The target is the molybdopterin synthase sulfur carrier subunit from Pseudomonadota.

Target sequence: MDTAVKENAQQSGITVRVRFIGDLPAITGQRTRTVNLPKGATVASLFESLTQTYGKDFSLRLFSRPGKLHHTIFIFVDGEDYNERDGLAAKLGESSEVELLMLPVICGG

Starting nanobody, numbered sequentially along its chain: DVQLVESGGGLVQPGGSLRLSCAYSGSVVIIYIVDWYRQAPGKERELVAGIDLLNADYADSTNYADSVKGRFTISRDSAKNTVYLQMNSLKPEDTAVYYCNAHALAYGRIYTYWGQGTQVTVSS

Every structure and outcome here is computed, and none comes from a measurement.

## Mutant 1

Does changing Asn55 to Ser, Leu105 to Ile, Gly108 to Arg and Ile110 to Tyr give the binder better affinity than the starting design has?

Prediction: Yes, better affinity, and a defined binding position where the start has none. In CDR3, Ile105 rests on target Phe74, Phe76 and Leu101, Arg108 on target Phe74, and Tyr110 on target Phe76 and Gly79. Ser55 in CDR2 grazes target Gly22 and Arg31. Covering the hydrophobic patch plausibly helps, though no single change can be credited. This mutant becomes the incumbent, the best design so far and the base for further changes.

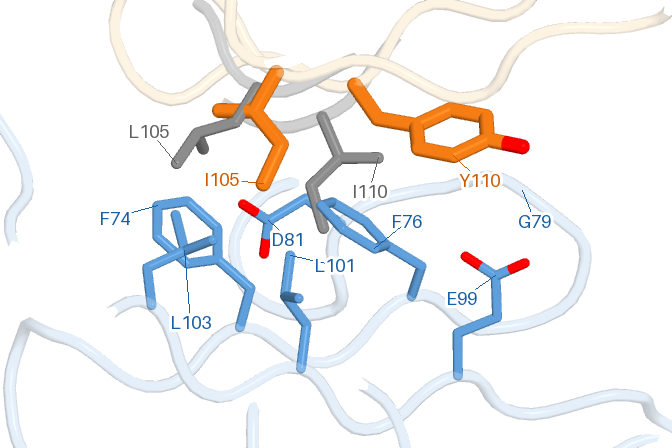
Ile110 to Tyr and Leu105 to Ile near target Phe74, Phe76 and Leu101, with old side chains gray, new ones orange and target residues blue. These views use one predicted model apiece and draw its polar contacts as dashes; a bond that most other predictions lack is treated as absent in the text.

## Mutant 2

Is the interaction likely to be reinforced by changing binder Ile33 to Thr and Asp52 to Glu?

Prediction: No, likely badly undermined, with no reliable placement on the target. In the incumbent, Ile33 lies against target Arg19 and Ile21, while Asp52 hydrogen-bonds to the backbone of target Gly22 and forms a salt bridge with target Arg31. Threonine offers less hydrophobic surface, and the longer glutamate may overshoot those partners. Neither is kept.

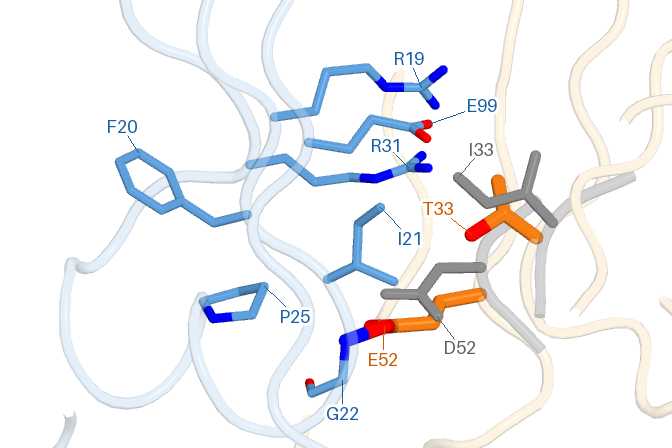
Asp52 to Glu and Ile33 to Thr near target Arg19, Ile21, Gly22 and Arg31.

## Mutant 3

Is it worth changing Tyr32 to Val and Ala56 to Ser in the binder?

Prediction: Probably, yes; a large gain in binding is expected. Val32 in CDR1 keeps the tyrosine's contact with target Ile21 but gives up those with Phe76, Leu101 and Glu99. Ser56 hydrogen-bonds to target Asp23 through both backbone and side chain, where alanine only brushes it.

The binder also shifts. Its Thr62 and Asn63 engage target Arg31, and its Arg108 pairs backbones with target Asp81, while several polar links go, including binder Asp52's salt bridge. The gain may reflect the new hydroxyl, the new seating or both. Both changes enter the incumbent.

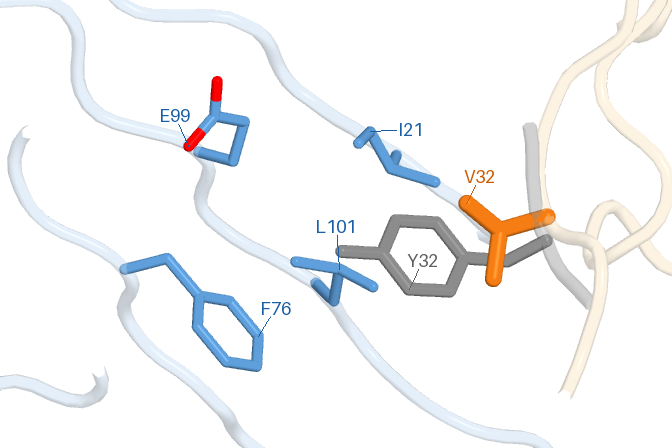
Tyr32 to Val near target Ile21, Phe76, Glu99 and Leu101.

## Mutant 4

Is binding preserved when binder Val32 changes to Thr and Ser56 to Tyr?

Prediction: No, it is reduced, and the incumbent stays. The more polar Thr32 only skims target Ile21, and Tyr56 keeps the backbone bond to target Asp23 but loses the side-chain one. Either loss could matter, as could binder Ile105 slipping off target Leu101.

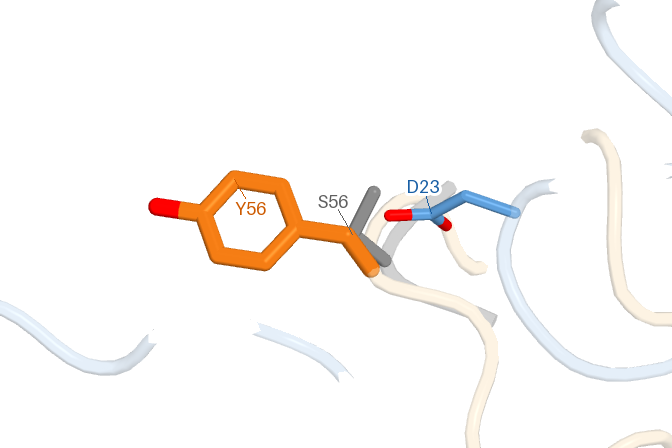
Ser56 to Tyr beside target Asp23.

## Mutant 5

How would Val32 to Met, Asp52 to Ser, Ser55 to Glu and Tyr110 to His alter the binder's engagement with the target?

Prediction: They weaken it greatly, leaving no dependable bound arrangement. The incumbent's Tyr110 spans target Ile21, Phe76, Gly79 and Glu99, a surface the smaller histidine may cover poorly. Glu55 would also bring negative charge near target Asp23. The four effects cannot be separated, and all four changes are dropped.

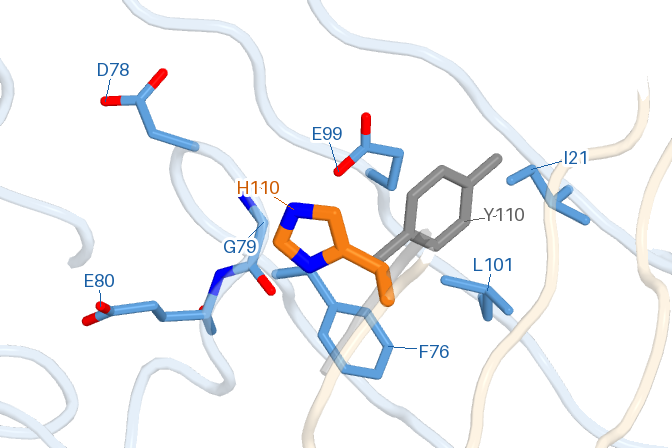
Tyr110 to His, laid onto the incumbent's pose, near target Ile21, Phe76, Gly79 and Glu99.

## Mutant 6

Is binding impaired by changing binder Arg108 to Glu and Tyr110 to Lys?

Prediction: Yes, severely, and no convincing complex emerges. The incumbent's Arg108 forms salt bridges with target Asp81 and Glu84, which would probably repel glutamate. Lysine at 110 lacks the flat ring that lies against target Phe76. The incumbent stands.

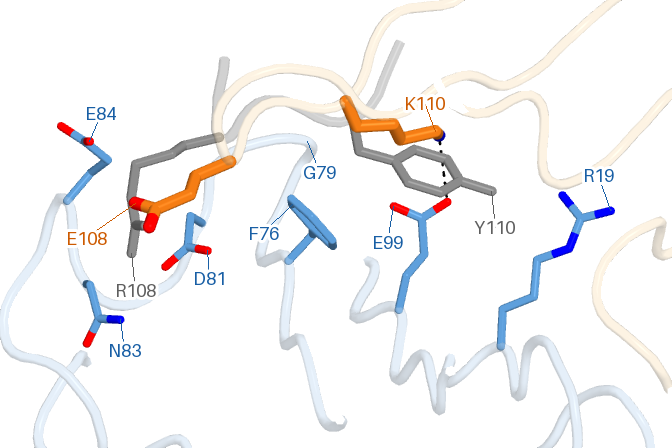
Tyr110 to Lys and Arg108 to Glu near target Phe76, Asp81, Glu84 and Glu99.

## Mutant 7

Do Val32 to Ala and Arg109 to His give the binder better affinity than the incumbent has?

Prediction: No, about equal affinity. Ala32 touches target Ile21 more lightly than valine does. His109 still leans on target Glu80 but lacks arginine's hydrogen bond to the backbone of target Gly79. These losses appear tolerable, but neither change is carried forward.

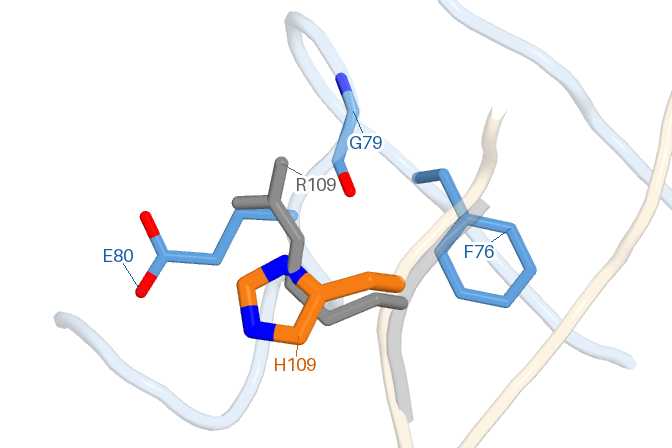
Arg109 to His near target Phe76, Gly79 and Glu80.

## Mutant 8

Are the binder changes Ser55 to Ala and Tyr111 to Arg likely to reinforce the interaction?

Prediction: Yes, it is likely reinforced, and both join the incumbent. The contacts do not explain why. Binder position 55 still only grazes target Gly22 and Asp23, position 111 makes no lasting contact either way, and Arg109 loses its hydrogen bond to target Gly79.

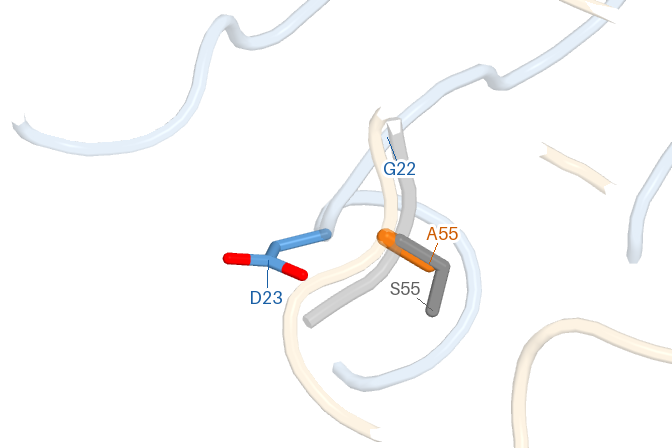
Ser55 to Ala beside target Gly22 and Asp23.

## Mutant 9

Would Val32 to Lys and Ser56 to Arg be worthwhile for the binder?

Prediction: Probably not; binding is expected to fall sharply, with no settled position on the target. Lysine would put a charge beside hydrophobic target Ile21 and Leu101. Arginine complements target Asp23 in charge, but may be too long to replace serine's close hydrogen bond. Neither is adopted.

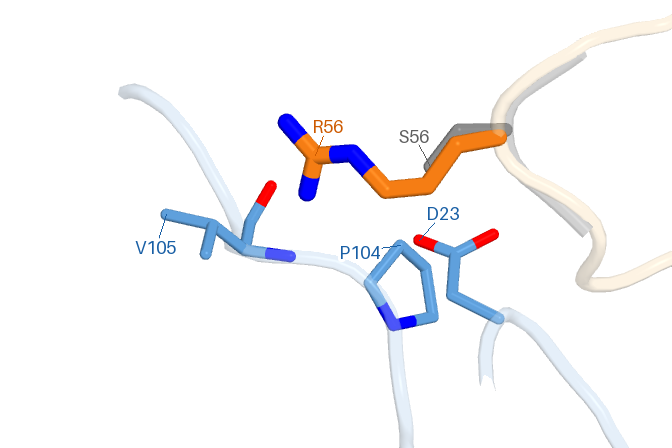
Ser56 to Arg, laid onto the incumbent's pose, near target Asp23, Pro104 and Val105.

## Mutant 10

Is binding preserved in a binder with Val32 to Ala, Leu54 to Val, Ala55 to Tyr and Arg108 to His?

Prediction: No, it is reduced. The shorter Val54 reaches target Leu103 but no longer Pro104. His108 stays against target Asp81 and Glu84 without the salt bridges. Tyr55 adds packing on target Gly22, Asp23 and Ala26, yet the combination falls short of the incumbent, with no single cause isolated.

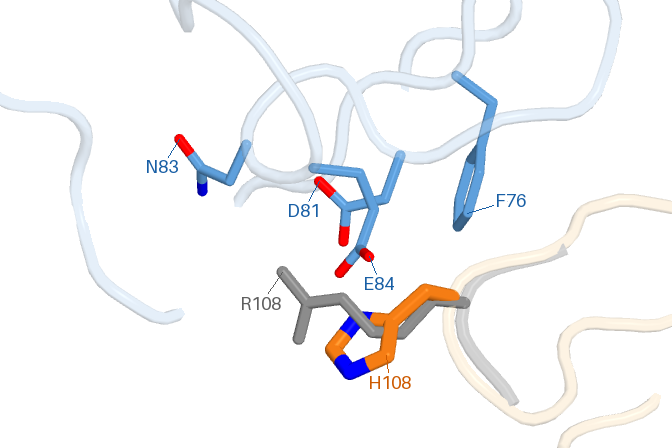
Arg108 to His near target Phe76, Asp81 and Glu84.

## Mutant 11

What would Asp52 to Arg and Leu54 to Glu do to the binder's engagement?

Prediction: They weaken it drastically, and the binder cannot be placed with confidence. Bulky arginine probably fits poorly where Asp52 bonds to the backbone of target Gly22. Glutamate puts a charge where leucine meets nonpolar target Leu103 and Pro104. The incumbent is unchanged.

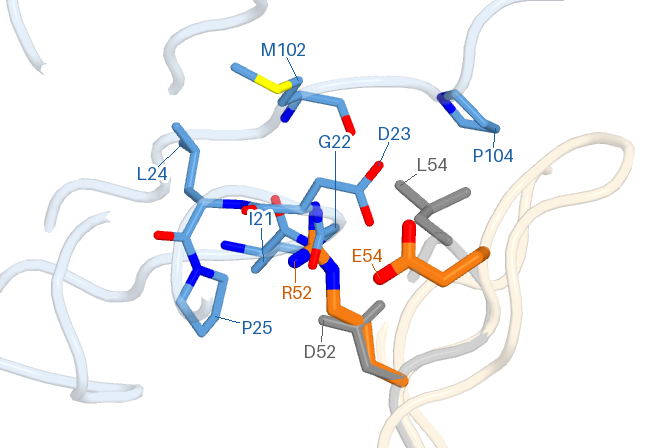
Leu54 to Glu and Asp52 to Arg, laid onto the incumbent's pose, near target Ile21, Gly22 and Pro104.

## Mutant 12

Do the binder changes Val32 to Phe, Ile33 to Gln, His103 to Gln and Arg109 to Glu impair binding?

Prediction: Yes, heavily, so none is kept. Phe32 packs against target Ile21 and Leu101, and Gln103 hydrogen-bonds to target Arg19. However, Gln33 loses isoleucine's hold on target Ile21, and Glu109 leaves target Glu80, plausibly through charge repulsion. Binder Arg108 also loses its backbone pairing with target Asp81.

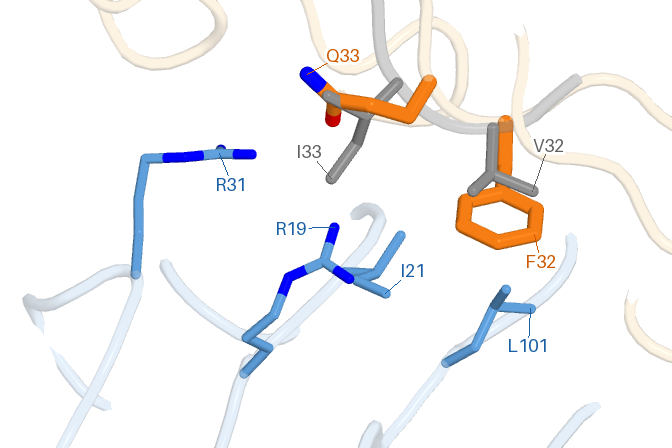
Val32 to Phe and Ile33 to Gln near target Arg19, Ile21, Arg31 and Leu101.

## Mutant 13

Does changing Ile33 to Gln and Arg109 to Gln improve the binder's affinity over the incumbent's?

Prediction: No, poorer affinity. Gln33 again abandons target Ile21 and merely brushes Arg31, while Gln109 trades packing on target Glu80 for faint contact with Phe76 and Gly79. This suggests a preference for a hydrophobic residue at 33, contact with target Glu80 from 109, or both. The incumbent holds.

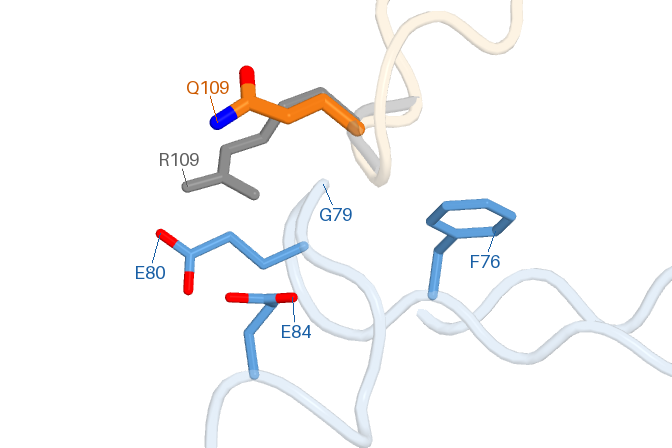
Arg109 to Gln near target Phe76, Gly79 and Glu80.

## Mutant 14

Is the interaction likely to be reinforced by changing binder Leu54 to Asn, Ala55 to Tyr, Ser56 to Ile and Arg108 to Tyr?

Prediction: No, likely greatly undermined, with no trustworthy bound structure. Polar asparagine would face target Leu103 and Pro104, while nonpolar isoleucine would face target Asp23. That reversal of CDR2's chemistry may be responsible, although the two tyrosines could contribute. All four are discarded.

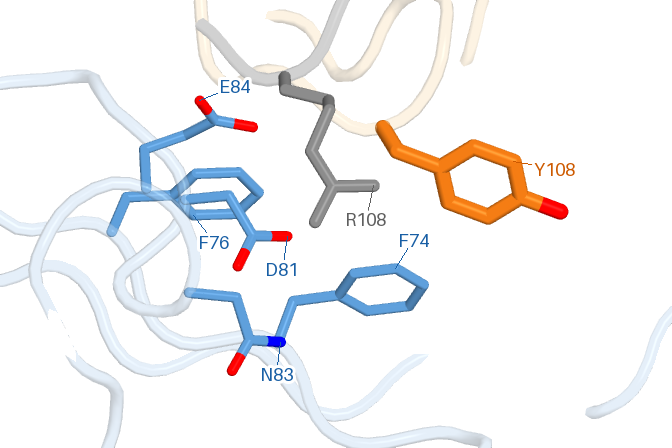
Arg108 to Tyr near target Phe74, Phe76, Asp81 and Glu84.

## Mutant 15

Is it worth changing Arg108 to Pro and Arg109 to Lys in the binder?

Prediction: Probably, yes; binding is expected to improve. Pro108 gives up the salt bridges to target Asp81 and Glu84 but retains the backbone pairing with Asp81. Lys109 turns packing on target Glu80 into a salt bridge, and binder Tyr107 gains contact with target Phe74 and a hydrogen bond to Asp81. Proline may stiffen the loop in a useful shape, though its effect cannot be separated from lysine's. Both enter the incumbent.

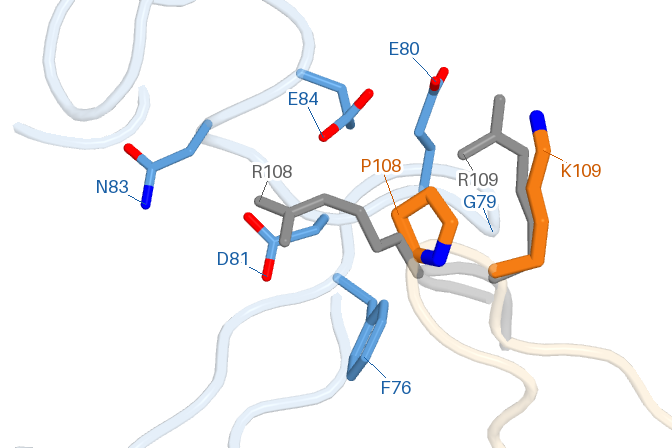
Arg108 to Pro and Arg109 to Lys near target Glu80, Asp81 and Glu84.

## Mutant 16

Is binding preserved after changing binder Pro108 to Asn and Lys109 to Ile?

Prediction: No, it is reduced. Asn108 keeps the backbone bond to target Asp81 but leaves Glu84, and Ile109 touches target Glu80 without pairing charges. Binder Tyr107 loses its contact with target Phe74 and its hydrogen bond to Asp81, consistent with a less well seated loop. The incumbent remains.

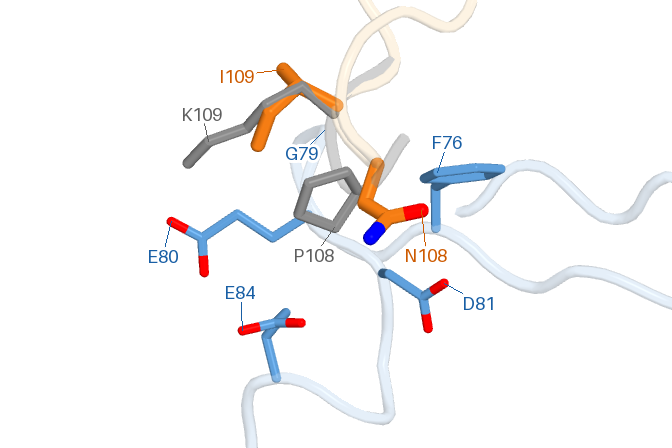
Pro108 to Asn and Lys109 to Ile near target Glu80, Asp81 and Glu84.

## Mutant 17

How would Ile33 to Phe, Asp52 to Thr, His103 to Glu and Ile105 to Val affect the binder's engagement?

Prediction: They weaken it greatly and are not kept. Phe33 loses target Ile21, Thr52 makes no persistent contact, and the shorter Val105 retains target Phe76 but not Leu101. Glu103 gains a salt bridge with target Arg19, apparently too little to compensate.

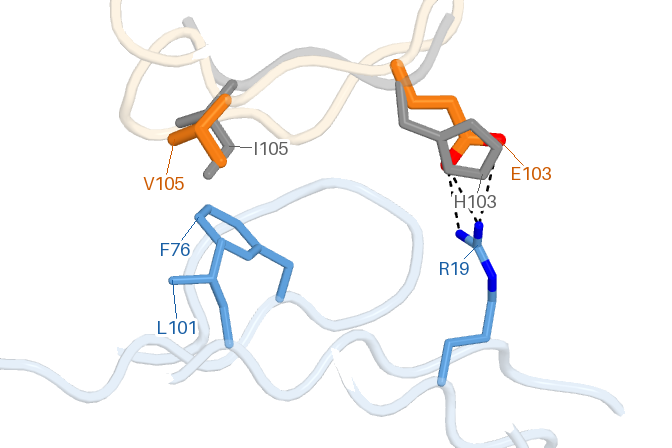
Ile105 to Val and His103 to Glu near target Arg19, Phe76 and Leu101.

## What does this target want from a binder?

The best design overall is mutant 15, which has a confidently modelled interface and is predicted to bind far better than the start. Relative to the start, it carries Tyr32 to Val, Asn55 to Ala, Ala56 to Ser, Leu105 to Ile, Gly108 to Pro, Arg109 to Lys, Ile110 to Tyr and Tyr111 to Arg.

Final sequence: DVQLVESGGGLVQPGGSLRLSCAYSGSVVIIVIVDWYRQAPGKERELVAGIDLLASDYADSTNYADSVKGRFTISRDSAKNTVYLQMNSLKPEDTAVYYCNAHAIAYPKYRTYWGQGTQVTVSS

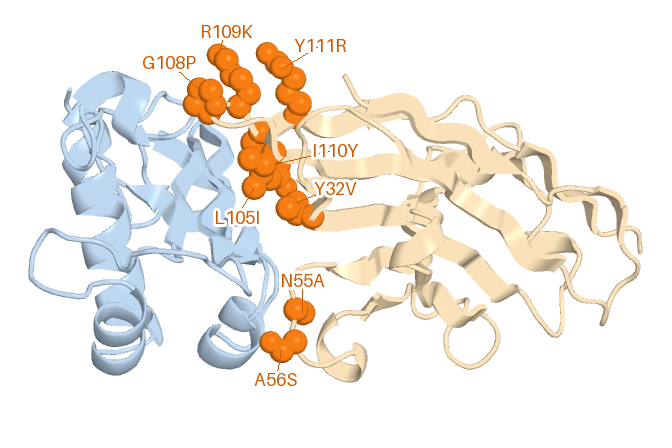
The whole final complex, with the target pale blue, the binder pale orange and side chains that differ from the start as orange spheres.

The predictions favor a CDR3 that covers target Phe74, Phe76 and Leu101 with hydrophobic and aromatic side chains, here Ile105, Tyr107 and Tyr110. The loop pairs its backbone with target Gly79 and Asp81, and does best with proline at 108 and a lysine at 109 facing target Glu80.

In CDR1 and CDR2, they favor a small nonpolar residue at 32, isoleucine at 33 against target Ile21, a short aspartate at 52 bonding to target Gly22, leucine at 54 on target Leu103, and serine's small hydroxyl at 56 for target Asp23. Elsewhere, binder His103 rests on target Arg19, and framework Asp60, Thr62 and Asn63 hold target Arg31.

They disfavor acidic residues at binder 108 or 109, polar replacements at 33 or 54, bulk at 56, and the loss of Asp52 or Tyr110. Because every mutant combines changes, each of these preferences remains an inference.